Nanobody variants against a DUF2508 domain-containing protein

A threonine at the head of a helix marks this site on the DUF2508 domain-containing protein, where it hydrogen-bonds with the backbone of the starting nanobody's CDR3. Beside it lies a helical surface of mixed nonpolar and acidic residues.

Target sequence: MEELHAWRSRHHNFKIELLKLSKKIEETENTSDILFYQEICEKYAYHLKKIESACYDKVGVTICGCNFNPEHCTD

Starting nanobody: EVQLVESGGGLVQAGGSLRLSCAASGFTSSILIEYWYRQAPGKQRVVVASIFRSGLIFYSNSVKGRFTISRDNAKNTVYLQMNSLKPEDTAVYYCARLVADGLRARKHWGQGTQVTVSS

Predicted starting complex, target first:
Amino acid sequence: MEELHAWRSRHHNFKIELLKLSKKIEETENTSDILFYQEICEKYAYHLKKIESACYDKVGVTICGCNFNPEHCTD
Amino acid sequence: EVQLVESGGGLVQAGGSLRLSCAASGFTSSILIEYWYRQAPGKQRVVVASIFRSGLIFYSNSVKGRFTISRDNAKNTVYLQMNSLKPEDTAVYYCARLVADGLRARKHWGQGTQVTVSS
Repeated sequence: MEELHAWRSRHHNFKIELLKLSKKIEETENTSDILFYQEICEKYAYHLKKIESACYDKVGVTICGCNFNPEHCTD
Repeated sequence: EVQLVESGGGLVQAGGSLRLSCAASGFTSSILIEYWYRQAPGKQRVVVASIFRSGLIFYSNSVKGRFTISRDNAKNTVYLQMNSLKPEDTAVYYCARLVADGLRARKHWGQGTQVTVSS
């Protein structure tokens, strides 16, 4: 139970960072910078998939989806 | 020359569904991001959903789990499937396309399609 909470918290933190980057792109005009931020978003998305897989391997349950609002994150 | 045309808006009862389409023509530049925005009366236009050239998708919290963005590259068309509609979803919906234009990206907008959700 507490191990699952740690996996969920770590997963949630990376989702927040991914959301921040997606919003940063909206404020960005330079094409090269947009492509750079998109590449970083893709690396975070890949890392989130790895965390989901590792959680399932270690705990035997899937991580529930959380919204990007940390104060309202639900499983 | 370049054109984005939304369709599929209308009046629907709460709990209902609509599918918006955004047909693109005249674009020759590389696509960076395709968007759906909405603008409720008296409010600023805000992002509802977006899809990167890679296929990575983002949703606003207010629509996550209810709306689905998708892309048909063969038809040069982006869709927004809207389910479990609420009166708060009432807005003009715009598609937008961010394209590479040399060193600066350029955003192109459709004309908008009205979605009205009655209770």

All structures and binding effects here are computed, and none has been tested by experiment. Numbering is sequential along each chain and follows no antibody scheme. Each mutant is made from and compared with the parent, the best nanobody so far, which changes only where stated.

In p.Ala105Pro, proline replaces a CDR3 alanine whose backbone hydrogen-bonds to target Glu29 and Thr31. The mutation is computed to be unfavorable, and no reliable pose emerges. Proline lacks an amide hydrogen and restricts the backbone, either of which could disturb this pairing.

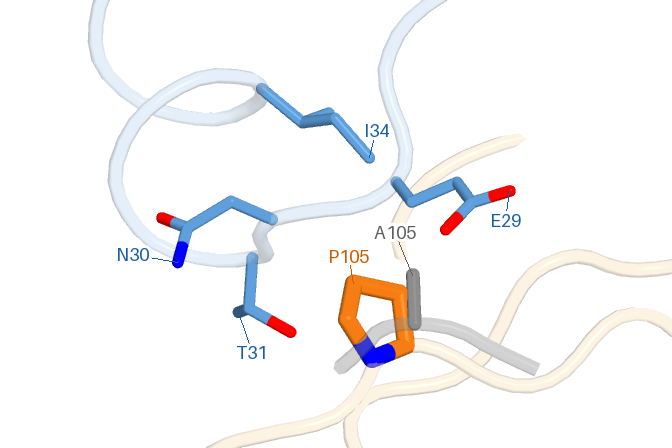
The p.Ala105Pro mutant laid onto the parent's pose, with the old side chain gray, the new one orange, and target Glu29, Asn30, Thr31 and Ile34 blue. Throughout, dashed lines are the polar contacts of just the one model drawn; only those that persist from model to model count as bonds in the text.

The mutation p.Phe58Trp enlarges a CDR2 ring resting on target Leu18, Ser22 and Cys41. It is predicted to weaken binding. The nanobody cannot be placed with confidence, perhaps because the indole is too bulky here.

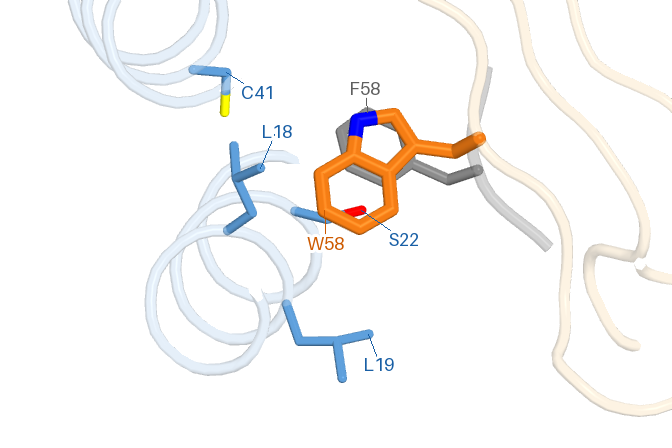
The p.Phe58Trp site with target Leu18, Leu19, Ser22 and Cys41.

In CDR1, p.Leu32Ile alters a leucine that lies against target Leu35 and makes a backbone hydrogen bond to target Gln38. The mutant is inferior by the score, and its pose is uncertain. Both side chains are hydrophobic, so shape probably matters.

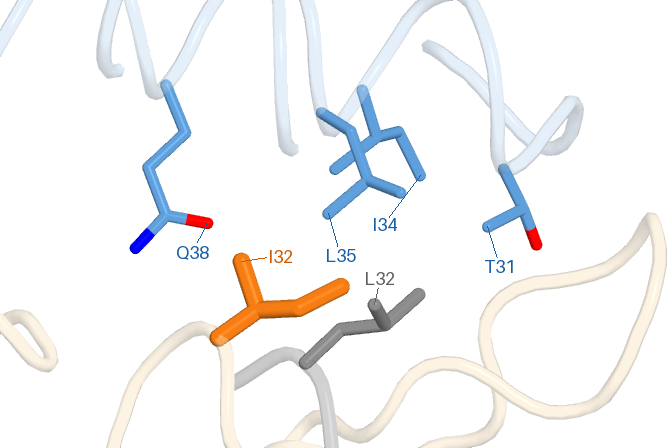
The p.Leu32Ile site with target Thr31, Ile34, Leu35 and Gln38.

With p.Ser54Arg, a long cation replaces a CDR2 serine that touches and hydrogen-bonds to target Glu42. This is predicted to strengthen binding. Arginine keeps the packing and forms a salt bridge with that glutamate, the likely source of the gain, while binder Leu32 adds contact with target Thr31. This mutant becomes the parent.

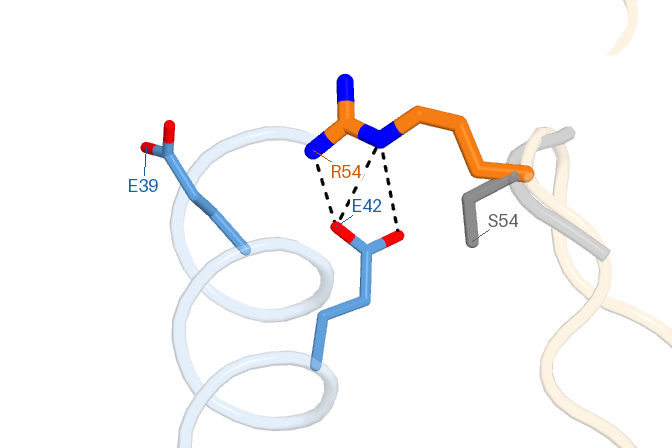
The p.Ser54Arg site with target Glu39 and Glu42.

Binder Leu32 now sits against target Thr31, Ile34 and Leu35, and p.Leu32Gln gives it an amide tip. Affinity is expected to fall sharply. The model finds no dependable pose, suggesting that this largely nonpolar patch cannot repay the cost of burying a polar group.

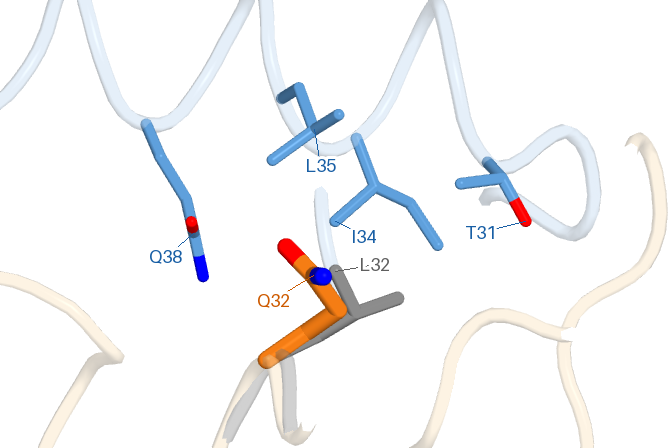
The p.Leu32Gln mutant on the parent's pose, near target Thr31, Ile34, Leu35 and Gln38.

The pair p.Leu32Tyr/p.Gly102Tyr changes that same leucine and a CDR3 glycine that only grazes target Thr31. The result is far inferior by the score, with no convincing placement. Either ring could crowd the interface, and their effects cannot be separated.

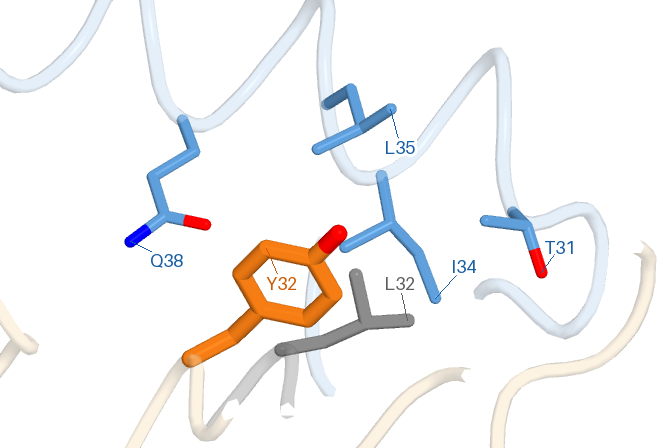
The p.Leu32Tyr site with target Thr31, Ile34, Leu35 and Gln38.

In p.Leu32Asp, a short acid replaces the leucine covering target Thr31, Ile34 and Leu35. It is computed to be unfavorable. Aspartate holds no stable contact, and binder Arg54 loses its salt bridge. Binder Ile33, Val47 and Leu98 gain packing on target Gln38, Glu26 and Ile34, respectively, but apparently cannot compensate.

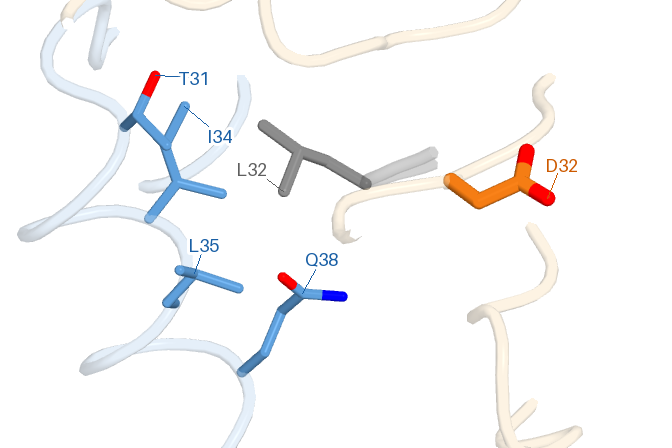
The p.Leu32Asp site with target Thr31, Ile34, Leu35 and Gln38.

The CDR2 mutation p.Phe52Lys exchanges a ring seated among target Ile25, Gln38 and Cys41 for a flexible cation. It is predicted to weaken binding greatly, and the pose is unresolved. Losing aromatic packing and burying a charge are both plausible costs.

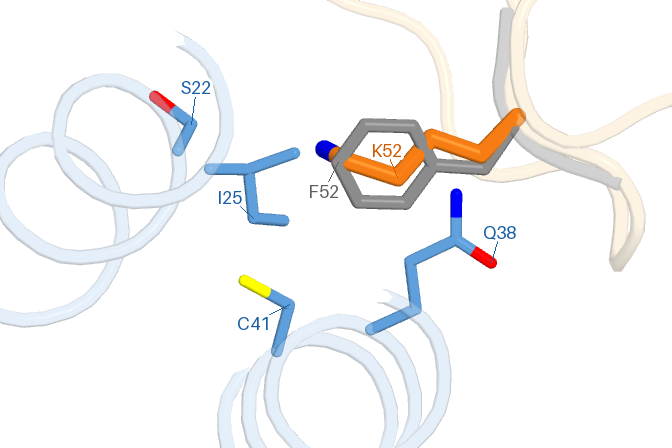
The p.Phe52Lys mutant on the parent's pose, near target Ser22, Ile25, Gln38 and Cys41.

On the Arg54 parent, p.Leu32Ile moves the branch point of the side chain touching target Thr31, Ile34 and Leu35. This is expected to reduce affinity. The backbone bond to target Gln38 survives but the packing does not, so branching nearer the backbone seems to fit the patch poorly.

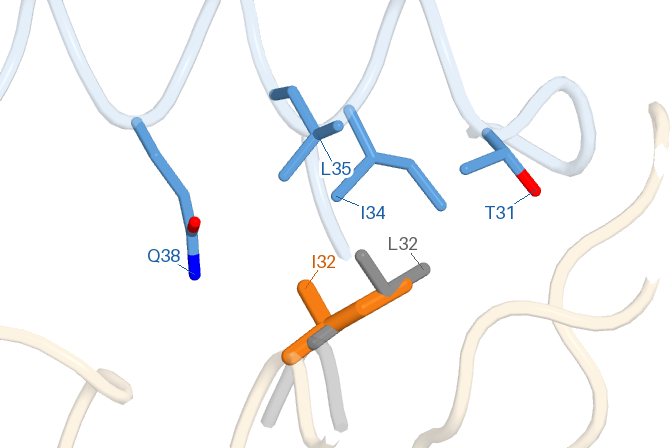
The p.Leu32Ile site with target Thr31, Ile34, Leu35 and Gln38.

In CDR3, p.Leu98Pro replaces a leucine in marginal contact with target Ile34. By the score, it is inferior. Proline makes no lasting contact, and binder Leu32 loses its packing. Binder Ile31 instead meets target Ile34 and Leu35, while binder Ile33 reaches target Ile25. The proline may act indirectly, by shifting CDR1.

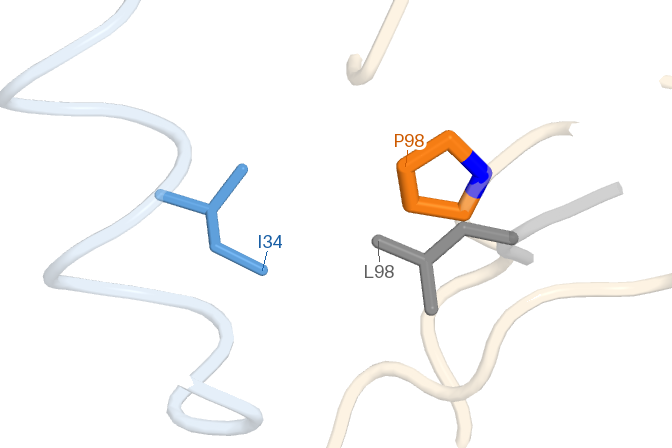
The p.Leu98Pro site with target Ile34.

The double mutant p.Phe52Lys/p.Gly102Asn alters the ring on target Ile25, Gln38 and Cys41, plus the glycine skimming target Thr31. It is computed to be strongly unfavorable and yields no trustworthy pose. The lysine alone carries a large penalty, so it could explain the result.

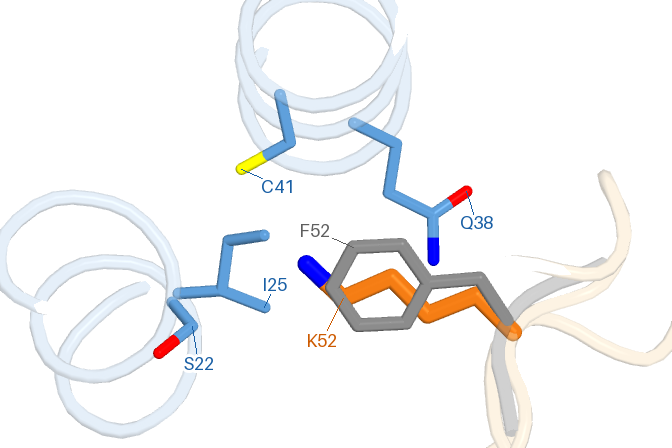
The p.Phe52Lys site laid onto the parent's pose, near target Ser22, Ile25, Gln38 and Cys41.

With p.Arg54Tyr, a neutral ring replaces the salt-bridge partner of target Glu42. A large reduction in affinity is expected. The nanobody adopts a different pose, in which tyrosine touches target Leu48, Glu52 and Gly65, hydrogen-bonds to that glutamate, and pairs backbones with target Asn67. The salt bridge may help hold the original orientation.

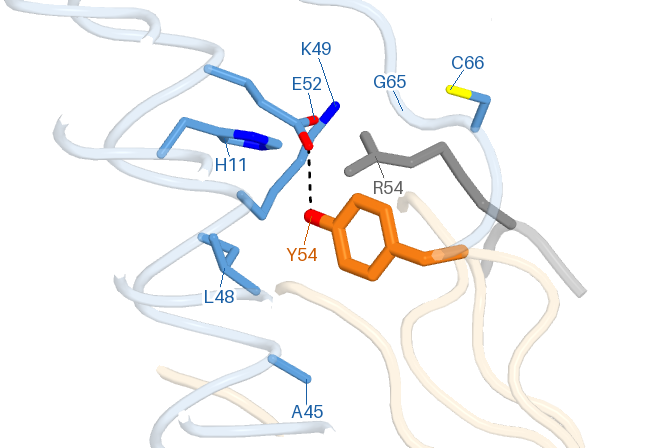
The p.Arg54Tyr site with the parent laid onto the new pose, near target Leu48, Glu52 and Gly65.

The mutation p.Arg104Gln neutralizes a CDR3 residue that has a salt bridge to target Glu29 and a backbone hydrogen bond to target Thr31. Predicted binding is essentially unchanged, and the parent stays. Glutamine simply rests against the glutamate, suggesting that this ion pair contributes little net benefit.

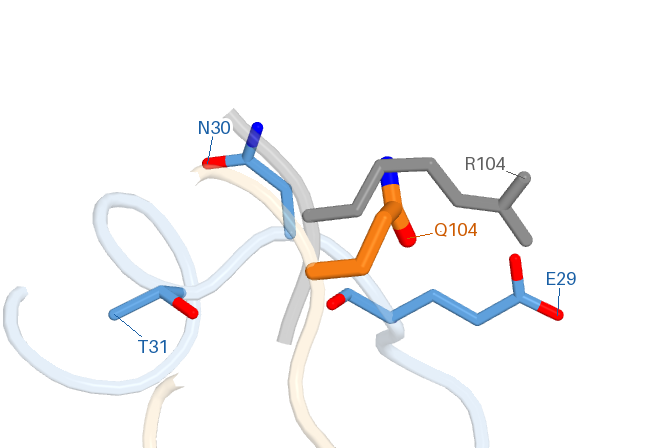
The p.Arg104Gln site with target Glu29, Asn30 and Thr31.

In p.Phe58Tyr, a hydroxyl is added to the ring now lying on target Leu18, Leu19 and Ser22. The mutant is about level by the score and is not kept. Tyrosine moves to target Asn67 and Phe68, and binder Tyr59 and Asn61 gain hydrogen bonds to that asparagine. Helix contacts seem to be traded evenly for loop contacts.

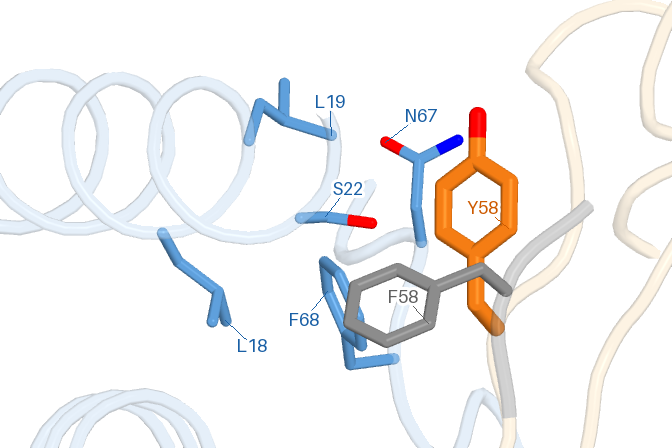
The p.Phe58Tyr site with target Leu18, Leu19, Ser22, Asn67 and Phe68.

Two acids enter with p.Arg54Glu/p.Leu103Glu, replacing the arginine paired with target Glu42 and a leucine bonded backbone to backbone with target Thr31. Together they are predicted to weaken binding. In an altered pose, binder Glu54 touches target Gly65 and lies near the like charge of target Glu52, while binder Glu103 makes a backbone hydrogen bond to target Tyr46. Repulsion from target Glu42 may drive the move, though neither mutation is isolated.

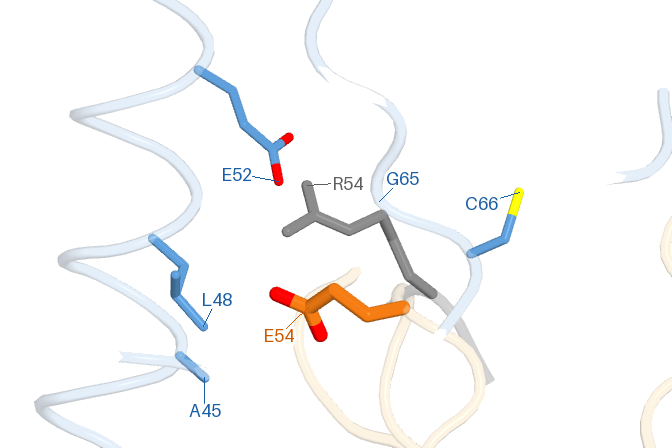
The p.Arg54Glu site with the parent laid onto the new pose, near target Leu48, Glu52 and Gly65.

The mutation p.Leu32Trp puts an indole where leucine meets target Thr31, Ile34 and Leu35. It is computed to be unfavorable. Tryptophan keeps the old contacts except target Ile34, and binder Ile57 and Tyr59 gain backbone bonds to target Asn69 and Asn67, respectively. A poorer fit on the patch may outweigh these additions.

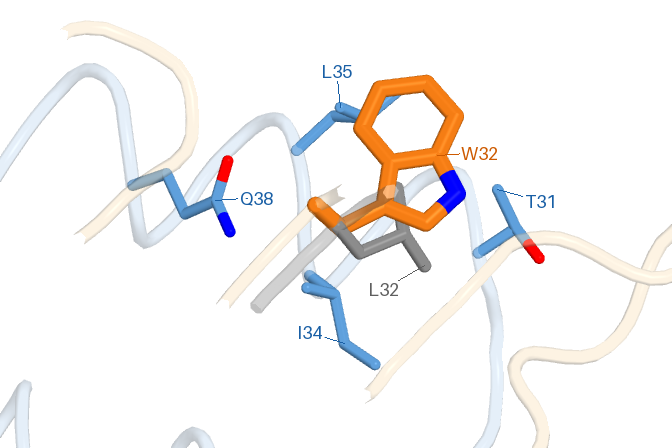
The p.Leu32Trp site with target Thr31, Ile34, Leu35 and Gln38.

The pair p.Phe58Ile/p.Arg104Thr puts smaller residues in place of the ring on target Leu18, Leu19 and Ser22 and the arginine bridging to target Glu29. It is superior by the score and becomes the parent. Both new residues only brush the target. Binder Tyr37 gains a hydrogen bond to target Glu26, binder Val47 packs against that glutamate, and binder Leu98 takes over from Leu32 on target Ile34. Less bulk may let neighboring residues settle, but neither mutation can be credited alone.

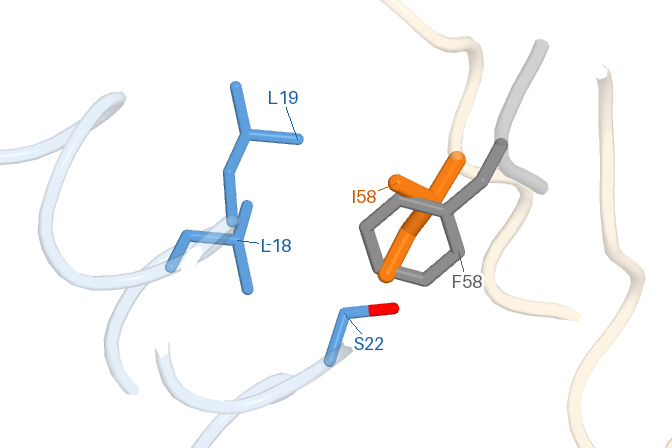
The p.Phe58Ile site with target Leu18, Leu19 and Ser22.

In p.Leu103Asp, an acid replaces the CDR3 leucine whose backbone pairs with that of target Thr31. The mutation is expected to enhance affinity and is carried forward. Aspartate keeps that bond and adds another backbone hydrogen bond with the threonine, while binder Tyr59 gains packing and backbone bonds with target Asn67. A short carboxylate plausibly suits the partial positive charge at the start of a helix.

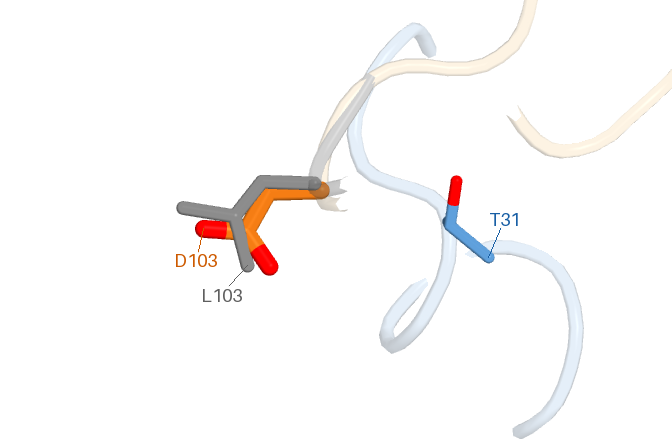
The p.Leu103Asp site with target Thr31.

With p.Ile57Ser, a small polar residue replaces a CDR2 isoleucine at the fringe of target Asn67 and Phe68. Binding is predicted to weaken. Serine finds no consistent partner, and binder Leu98 loses contact with target Ile34. The local contacts do not readily explain the result.

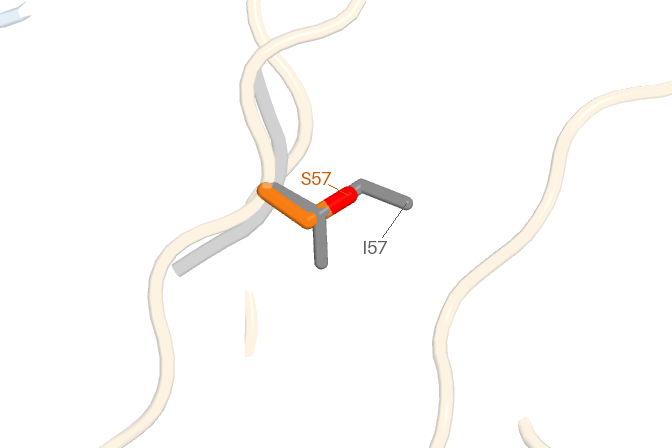
The p.Ile57Ser site, with no target residue near enough to draw.

The best design overall is p.Ser54Arg/p.Phe58Ile/p.Leu103Asp/p.Arg104Thr. It is far superior to the start by the score, and its interface is predicted with confidence.

Final nanobody: EVQLVESGGGLVQAGGSLRLSCAASGFTSSILIEYWYRQAPGKQRVVVASIFRRGLIIYSNSVKGRFTISRDNAKNTVYLQMNSLKPEDTAVYYCARLVADGDTARKHWGQGTQVTVSS

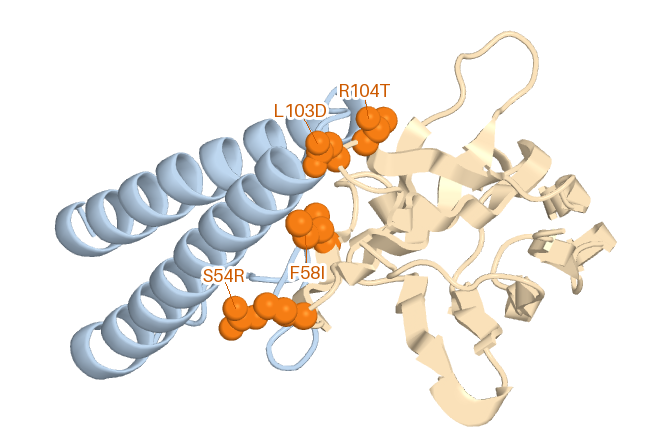
The whole final complex, with the target pale blue, the nanobody pale orange, and side chains that differ from the start as orange spheres.

The predictions favor a closely fitted hydrophobic center. Binder position 32 prefers leucine against target Thr31, Ile34 and Leu35 over every isomeric, polar or aromatic replacement tried. Binder Phe52 suits the surface formed by target Ile25, Gln38 and Cys41, although lysine is the only alternative examined. Beside this center, the models favor arginine at binder position 54, facing target Glu42.

In CDR3, the preferred arrangement uses backbone hydrogen bonds from binder Gly102, Asp103 and Ala105 around target Thr31 and Glu29, with no need for a positive charge at binder position 104. Smaller side chains at binder positions 58 and 104 are favored as a pair. Binder Tyr37 and Val47 on target Glu26, and binder Tyr59 and Asn61 on target Asn67, extend the interface, though bonds to that asparagine do not guarantee a gain. On the nanobody, the predictions argue against proline at 98 or 105, lysine at 52, tyrosine and probably an acid at 54, serine at 57, and tryptophan at 58.